# Nanobody variants against a cyanobacterial nucleotidyl transferase domain

A phenylalanine on a target helix stands out at this site, met by both the framework and CDR3 of a 118-residue nanobody. The target is a polymerase nucleotidyl transferase domain-containing protein from Oscillatoriophycideae.

Target sequence: MIIKLTEFKNKGYQALVKYSKILNSIGWNIMEVVVVNSKEDIFEQLRKHQKTIEGYGVRRCGLFGSFRRGEATENSDIDLLVEFKPELKTFMNFMDLCFFFDDLFGRKVDVLTPESLSPIFGHKILAEVEYVSFWGKF

Starting nanobody: EVQLVESGGGLVQPGRSLTLSCAASGFTLEGNIAGWYRQAPGKQRELVAAILNDETQYADSVKGRFTISRDNAKNSIYLQMNSLRPEDTALYYCAAVRQRGGKTTHYWGQGTQVTVSS

This is the structural model for those sequences.
């Protein structure tokens, strides 16, 4: 039986983590929500799920925002800059990727592409972004 | 508060048609990605159709049989499902993604069951 994590979102982030682990331990096949507290935690999860993320057409993925700057709190969003292979940049792939990250982390994940960056603030994001190391070279 | 509410599910025979509806409140669907997911027992979640403005996209498994549409006046999307097969049996739920001001927000409905069986 597959349980959608969205059914637990009213219970808060830590409850989502606890419920996903409990359900899997009794044989419910559900993606485990992972607690992340640092940039390194996020990079570990991105590396662990690289094949899935690349399956959505992602060429590389980077972190910016409060987690990148070491300023994250329990309620902070995860901010990701995602580059697609041009031939796989579809809004279905983008939508699937967004919900995959939402399921993985159990908290809000802001997914931007270079094309969606503000003309005013985009350069600051590009200057700050740190790419996952196995995607850092092309 | 944002709500997405599905309706139109039910039991139908193979080869028949069914139309699902999803009404949004607290959130405008126009200008944002909206779509239909399905999940059957023991299977991974599958995005079957999505719409952004006037552009539609479909999973290969339903292309040619399913049609997504949007009615902006009713702030609703629909899924017309033709030539239904037992493999289409699943919980169908609508979802939306809003991207605004460098923020991405995701919304889910509760789902409506579609069962295709003799």
């Amino acid at each position: 039986m597959i349980i959608k994590l969205t059914e637990f979102k009213n219970k808060g982030y830590q409850a989502l983590v606890k419920y996903s682990k409990i359900l899997n331990s009794i044989g419910w096949n559900i993606m485990e929500v992972v607690v992340v507290n640092s940039k390194e935690d996020i990079f570990e999860q991105l590396r662990k799920h690289q094949k899935t993320i690349e399956g959505y057409g992602v060429r590389r993925c980077g972190l910016f925002g409060s987690f990148r700057r070491g300023e994250a709190t329990e309620n902070s969003d995860i901010d990701l800059l995602v580059e697609f292979k041009p031939e796989l940049k579809t809004f279905m792939n983008f939508m699937d990727l967004c919900f995959f990250f939402d399921d993985l982390f159990g908290r809000k994940v802001d997914v931007l592409t270079p094309e969606s960056l503000s003309p005013i603030f985009g350069h600051k994001i590009l200057a700050e972004v740190e790419y996952v190391s196995f995607w850092g070279k092309f | 508060e944002v709500q997405l509410v599905e309706s139109g599910g039910g039991l139908v025979q193979p080869g028949r048609s069914l139309t699902l509806s999803c009404a949004a409140s607290g959130f405008t669907l126009e200008g944002n990605i909206a779509g239909w997911y399905r999940q059957a027992p023991g299977k991974q979640r599958e995005l079957v159709a999505a719409i952004l403005n006037d552009e539609t996209q479909y999973a290969d498994s339903v292309k040619g049989r399913f049609t997504i549409s949007r009615d902006n006046a009713k702030n609703s999307i629909y899924l017309q499902m033709n030539s239904l097969r037992p493999e289409d049996t699943a919980l169908y739920y609508c979802a939306a993604v809003r991207q605004r001001g460098g923020k991405t927000t995701h919304y889910w409905g509760q789902g409506t069951q579609v069962t295709v069986s003799s």

That phenylalanine, F99, forms a hydrophobic helical surface with target residues F91, M92, F94, M95 and C98. Nearby are the acidic D96, D102 and D103 and a strand running from V109 to L112. All structures and binding changes here are computed rather than measured, and reflect how a model rates each variant's predicted interface.

## The helical surface and its rim

The first candidate carries G35I in CDR1 and ranks far lower than the starting design. Binder G35 only grazes target M95, and the isoleucine variant cannot be placed reliably. A branched side chain may need room that the helix does not leave, but that is an inference. The start remains the running best.

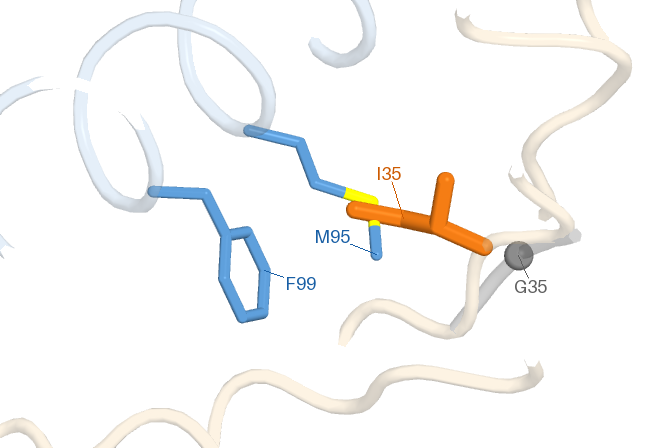
G35I laid onto the earlier pose near target M95 and F99, with the old side chain gray, the new one orange and target residues blue. The close-ups each come from a single predicted structure, whose polar contacts are dashed; only those that persist from model to model count as bonds in the text.

Pairing Y58F in CDR2 with T104Q in CDR3 is predicted to weaken binding. Binder Y58 just reaches target M92, whereas T104 rests against target D110, hydrogen-bonds to it through its own backbone, and also bonds to the backbone of V111. The variant's geometry is uncertain. Disturbing those strand contacts is a plausible cause, though neither replacement is tested alone.

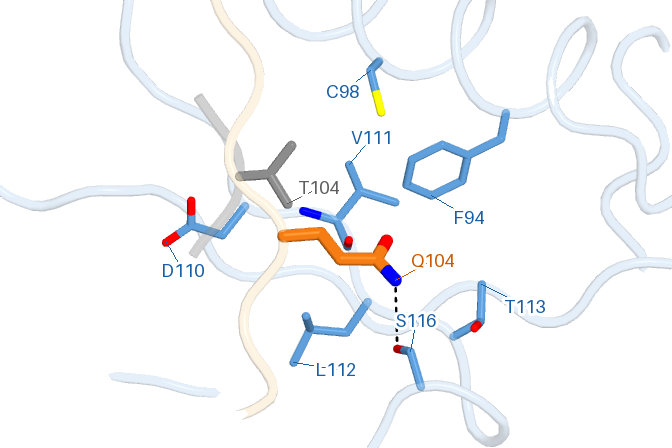
T104Q beside target F94, C98 and the strand residues D110, V111 and L112.

With I51Y in CDR2, the modelled interface deteriorates sharply. Binder I51 has only glancing contact with target F91, and no dependable pose emerges for the tyrosine, so the contacts do not explain the loss. This position usually faces into a nanobody's core, where a larger ring could disturb the support for CDR2.

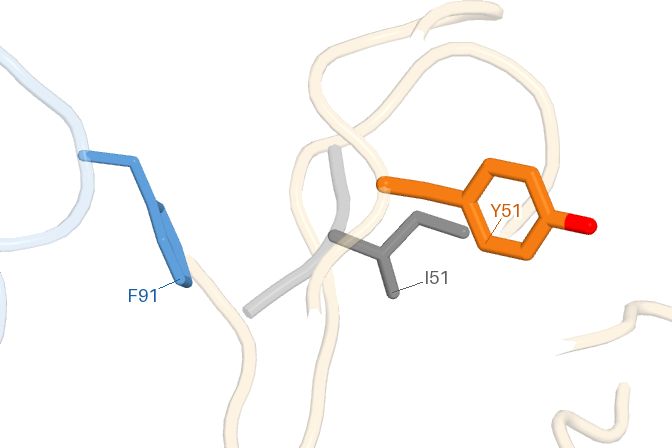
I51Y near target F91.

A candidate combining A95F and G102K, both in CDR3, underperforms badly in silico. In the running best, binder A95 lies against target F99 and binder G102 brushes target L112. Neither new side chain can be located with confidence. Phenylalanine might crowd F99, and lysine might suit a leucine neighbour poorly, but their effects cannot be separated.

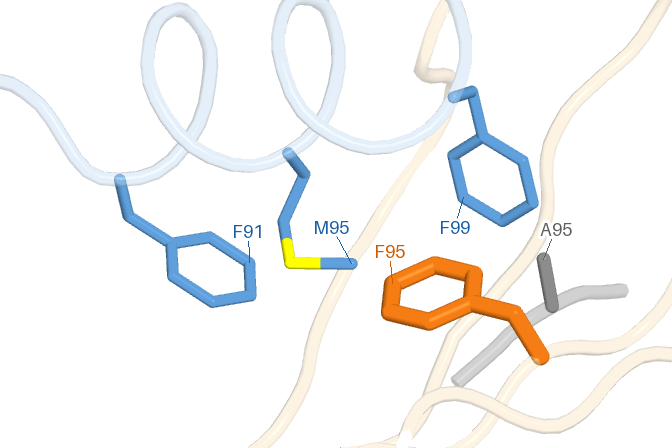
A95F with target F91, M95 and F99.

Y58M alone leaves predicted affinity about where it was. Methionine skims target M92 just as tyrosine does, suggesting that the aromatic ring adds little at this rim. The backbone hydrogen bond from binder Q110 to target K4 disappears without evident cost. The starting design stays the running best.

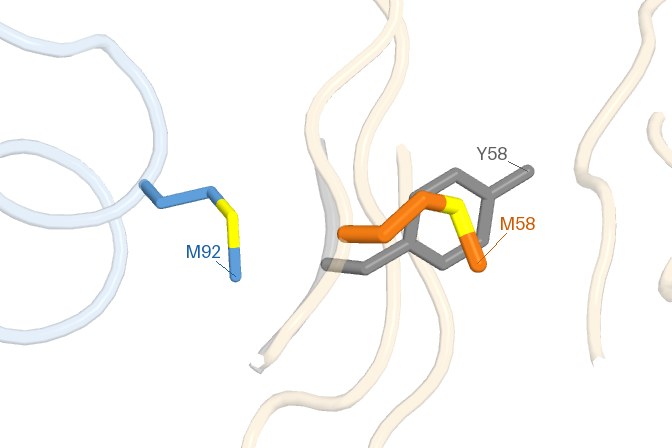
Y58M next to target M92.

## CDR3 along the target strand

Predicted affinity falls steeply with K103I. Binder K103 forms salt bridges with target D77, in a loop, and D110, on the strand. The variant has no trustworthy pose, but isoleucine cannot pair with either carboxylate, so the missing positive charge is a likely cause.

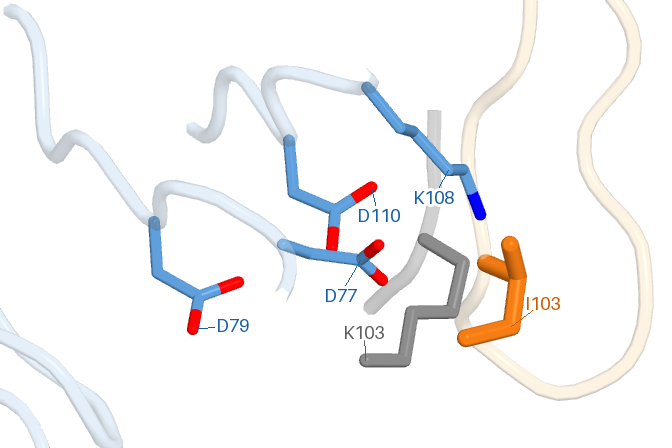
K103I laid onto the earlier pose among target D77, D79, K108 and D110.

The double replacement K103Q and T104V ranks lower than the running best. Glutamine is polar but lacks the charge that pairs with target D77 and D110. Valine resembles threonine in shape but has no hydroxyl, at a position that hydrogen-bonds to the target strand. Either change could matter, and the modelled complex is too uncertain to show which.

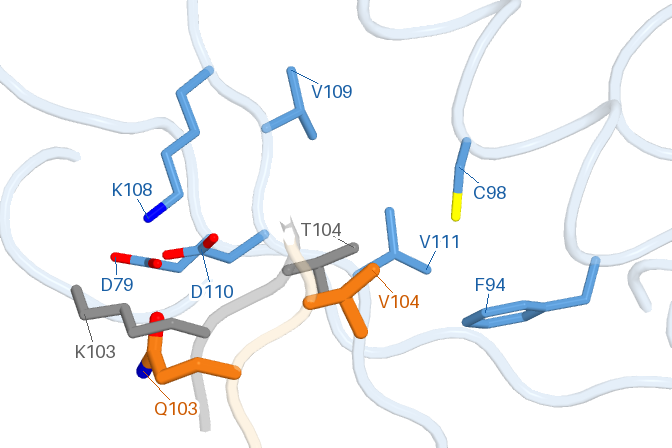
K103Q and T104V near target D79, K108, V109, D110 and V111.

Y58I together with K103R ranks about level with the running best. Binder I58 remains at the fringe of target M92. R103 keeps the salt bridge to target D110, lies against that residue, and pairs with D79 in place of D77, while binder Q110 again loses its bond to target K4. Taken together, the variants at 103 suggest that a positive charge matters more than which basic residue supplies it. Neither replacement is carried forward.

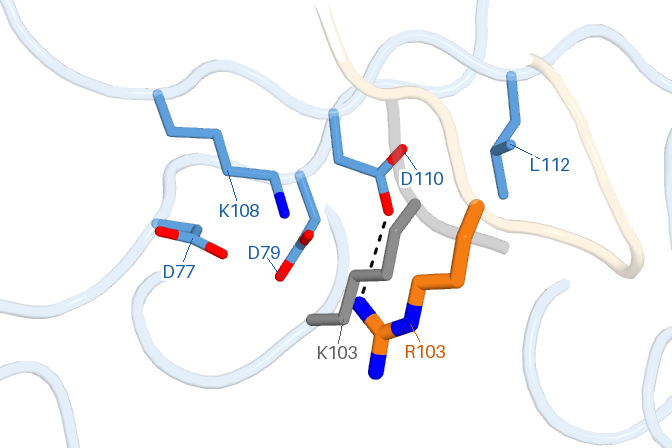
K103R among target D77, D79, K108, D110 and L112.

With G102V, the modelled interface improves. Where glycine hardly reaches target L112, valine packs against it, and this added hydrophobic contact probably accounts for the gain. The earlier lysine here is much more polar and came with A95F, so it does not contradict that reading. The bond from binder Q110 to target K4 is lost once more. This candidate becomes the running best.

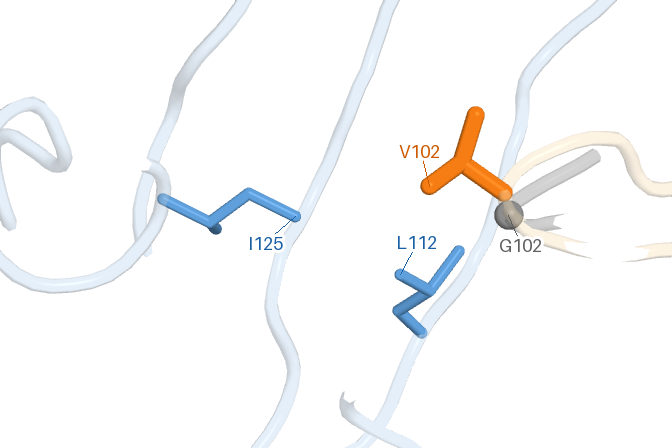
G102V beside target L112 and I125.

## CDR3 and CDR2 against the helix

Adding A95V and H106R in CDR3 is predicted to strengthen binding. Binder V95 retains alanine's contact with target F99 and also reaches target M95. Binder H106 lies against target C98, F99 and D102. Arginine keeps the C98 and F99 contacts, forms a salt bridge with D102 and hydrogen-bonds to the backbone of target V109.

Elsewhere, binder Q99 loses its hydrogen bond to target V111, and binder T104 no longer packs against target D110. Fuller packing and the new charge pair could both outweigh those losses, so neither replacement gets sole credit. Both join G102V in the running best.

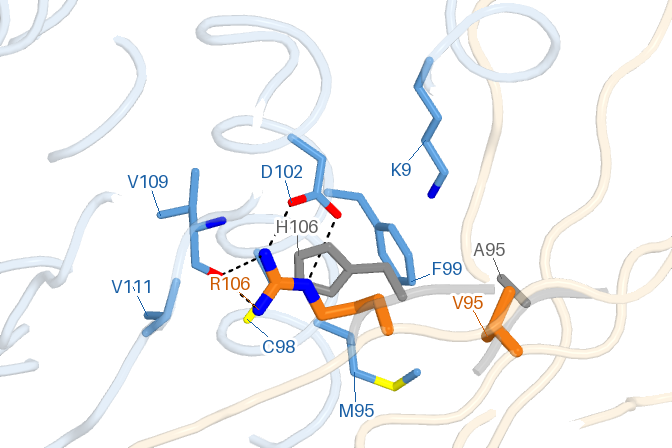
A95V and H106R with target M95, C98, F99, D102 and V109.

V95L ranks far lower than this running best. Leucine still touches target M95 and F99, but binder Y37 loses its hydrogen bond to target D96, and binder R106 loses contact with F99. The longer side chain seems to wedge neighbouring contacts apart. A size limit would also fit the phenylalanine candidate, though that one has a second replacement. Valine stays.

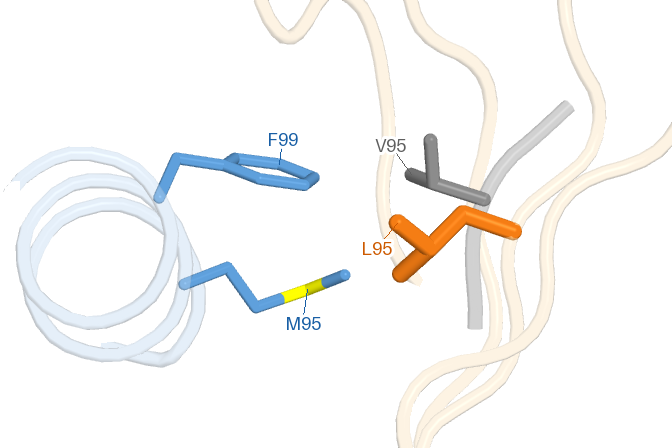
Binder V95L against target M95 and F99.

E55Y in CDR2 is predicted to weaken binding greatly. Glutamate and tyrosine both lie against target F91, so the contacts leave this result unexplained. Placing an aromatic ring beside a target phenylalanine is evidently no guarantee of a better prediction, and binder E55 is retained.

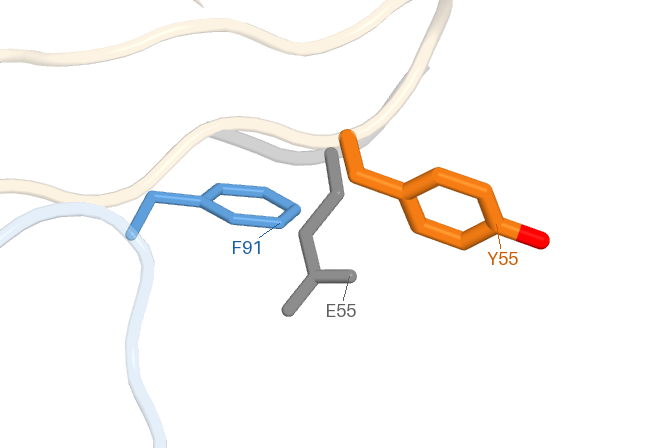
E55Y beside target F91.

The R106K candidate outperforms the running best in silico. Lysine preserves arginine's contacts with target C98 and F99, the salt bridge to D102 and the hydrogen bond to the V109 backbone, and it also packs against D102. Binder framework residues R45 and Y93 now reach target I2, and binder V97 gains contact with F99. The slimmer cation may let the surrounding surfaces settle closer together. K106 is carried forward.

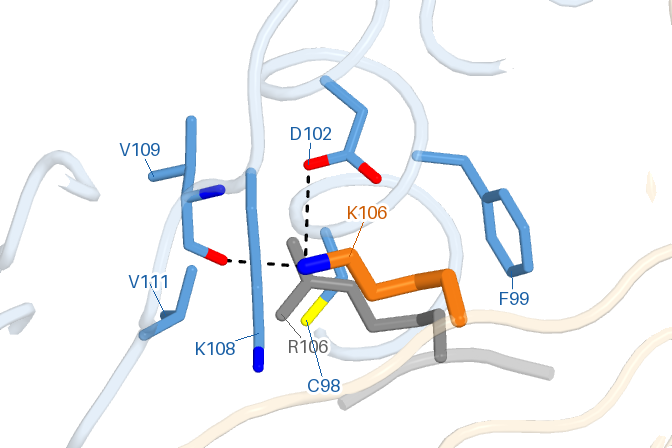
R106K among target C98, F99, D102, K108, V109 and V111.

V97I in CDR3 makes no clear difference to predicted affinity. Binder V97 touches target M95 and F99, and isoleucine extends that contact to F94 and C98. There appears to be room for the extra carbon, but touching more residues brings no modelled benefit. The running best keeps valine.

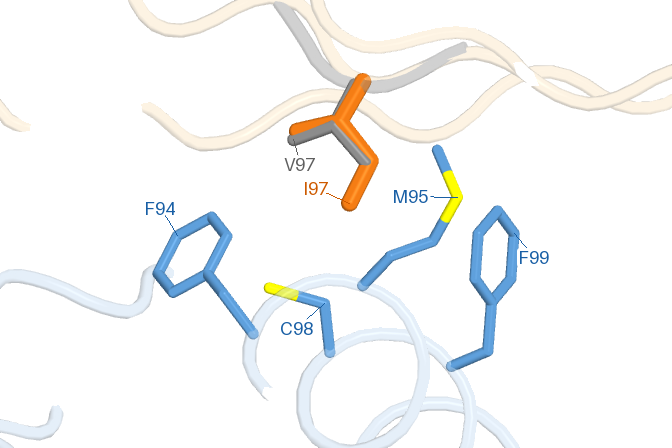
V97I against target F94, M95, C98 and F99.

With T56I in CDR2, the ranking holds about steady. Threonine and isoleucine alike make only marginal contact with target F91, so the added hydrophobic surface probably has little to cover. The replacement is not kept.

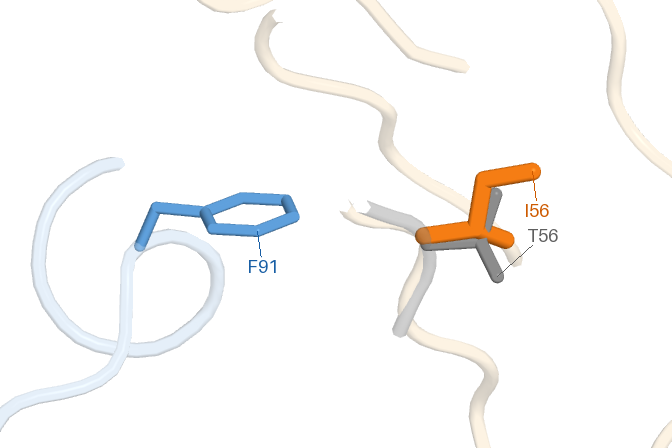
T56I near target F91.

## The whole interface

The best design overall carries A95V, G102V and H106K relative to the start. It ranks far higher than the starting nanobody, and its interface is predicted with confidence.

Final nanobody: EVQLVESGGGLVQPGRSLTLSCAASGFTLEGNIAGWYRQAPGKQRELVAAILNDETQYADSVKGRFTISRDNAKNSIYLQMNSLRPEDTALYYCVAVRQRGVKTTKYWGQGTQVTVSS

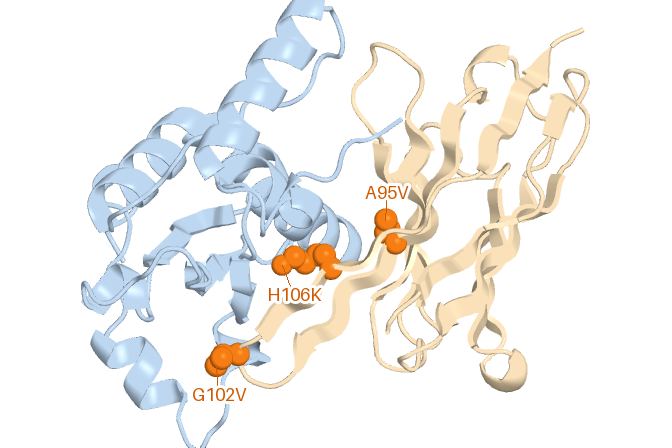
The final complex, with the target pale blue, the binder pale orange and the side chains changed by A95V, G102V and H106K as orange spheres.

The predictions favor a closely fitted, largely hydrophobic cover over the target's helical surface. Binder I33, L47, A50 and L52 cover the region around target F91, M92 and M95, with E55 and Q57 alongside and Q57 bonding to the target backbone. Valines at binder 95 and 97 meet target M95 and F99. From the framework, Y37 and W108 also touch F99, while Y37 hydrogen-bonds to target D96 and R45 pairs with target D103.

Around that surface, the predictions favor positive charges facing the target's aspartates: lysine or arginine at binder 103 for D110 and its neighbours, and lysine ahead of arginine at binder 106 for D102. Along the strand, they favor a compact hydrophobic residue at binder 102 against target L112, and support keeping T104 with its hydrogen bonds to target D110 and V111. Binder positions 56, 58 and 97 tolerate some change without predicted gain.

The modelled results argue against removing the charge at binder 103, exceeding valine's size at 95, putting isoleucine in place of G35, or introducing tyrosine at 51 or 55.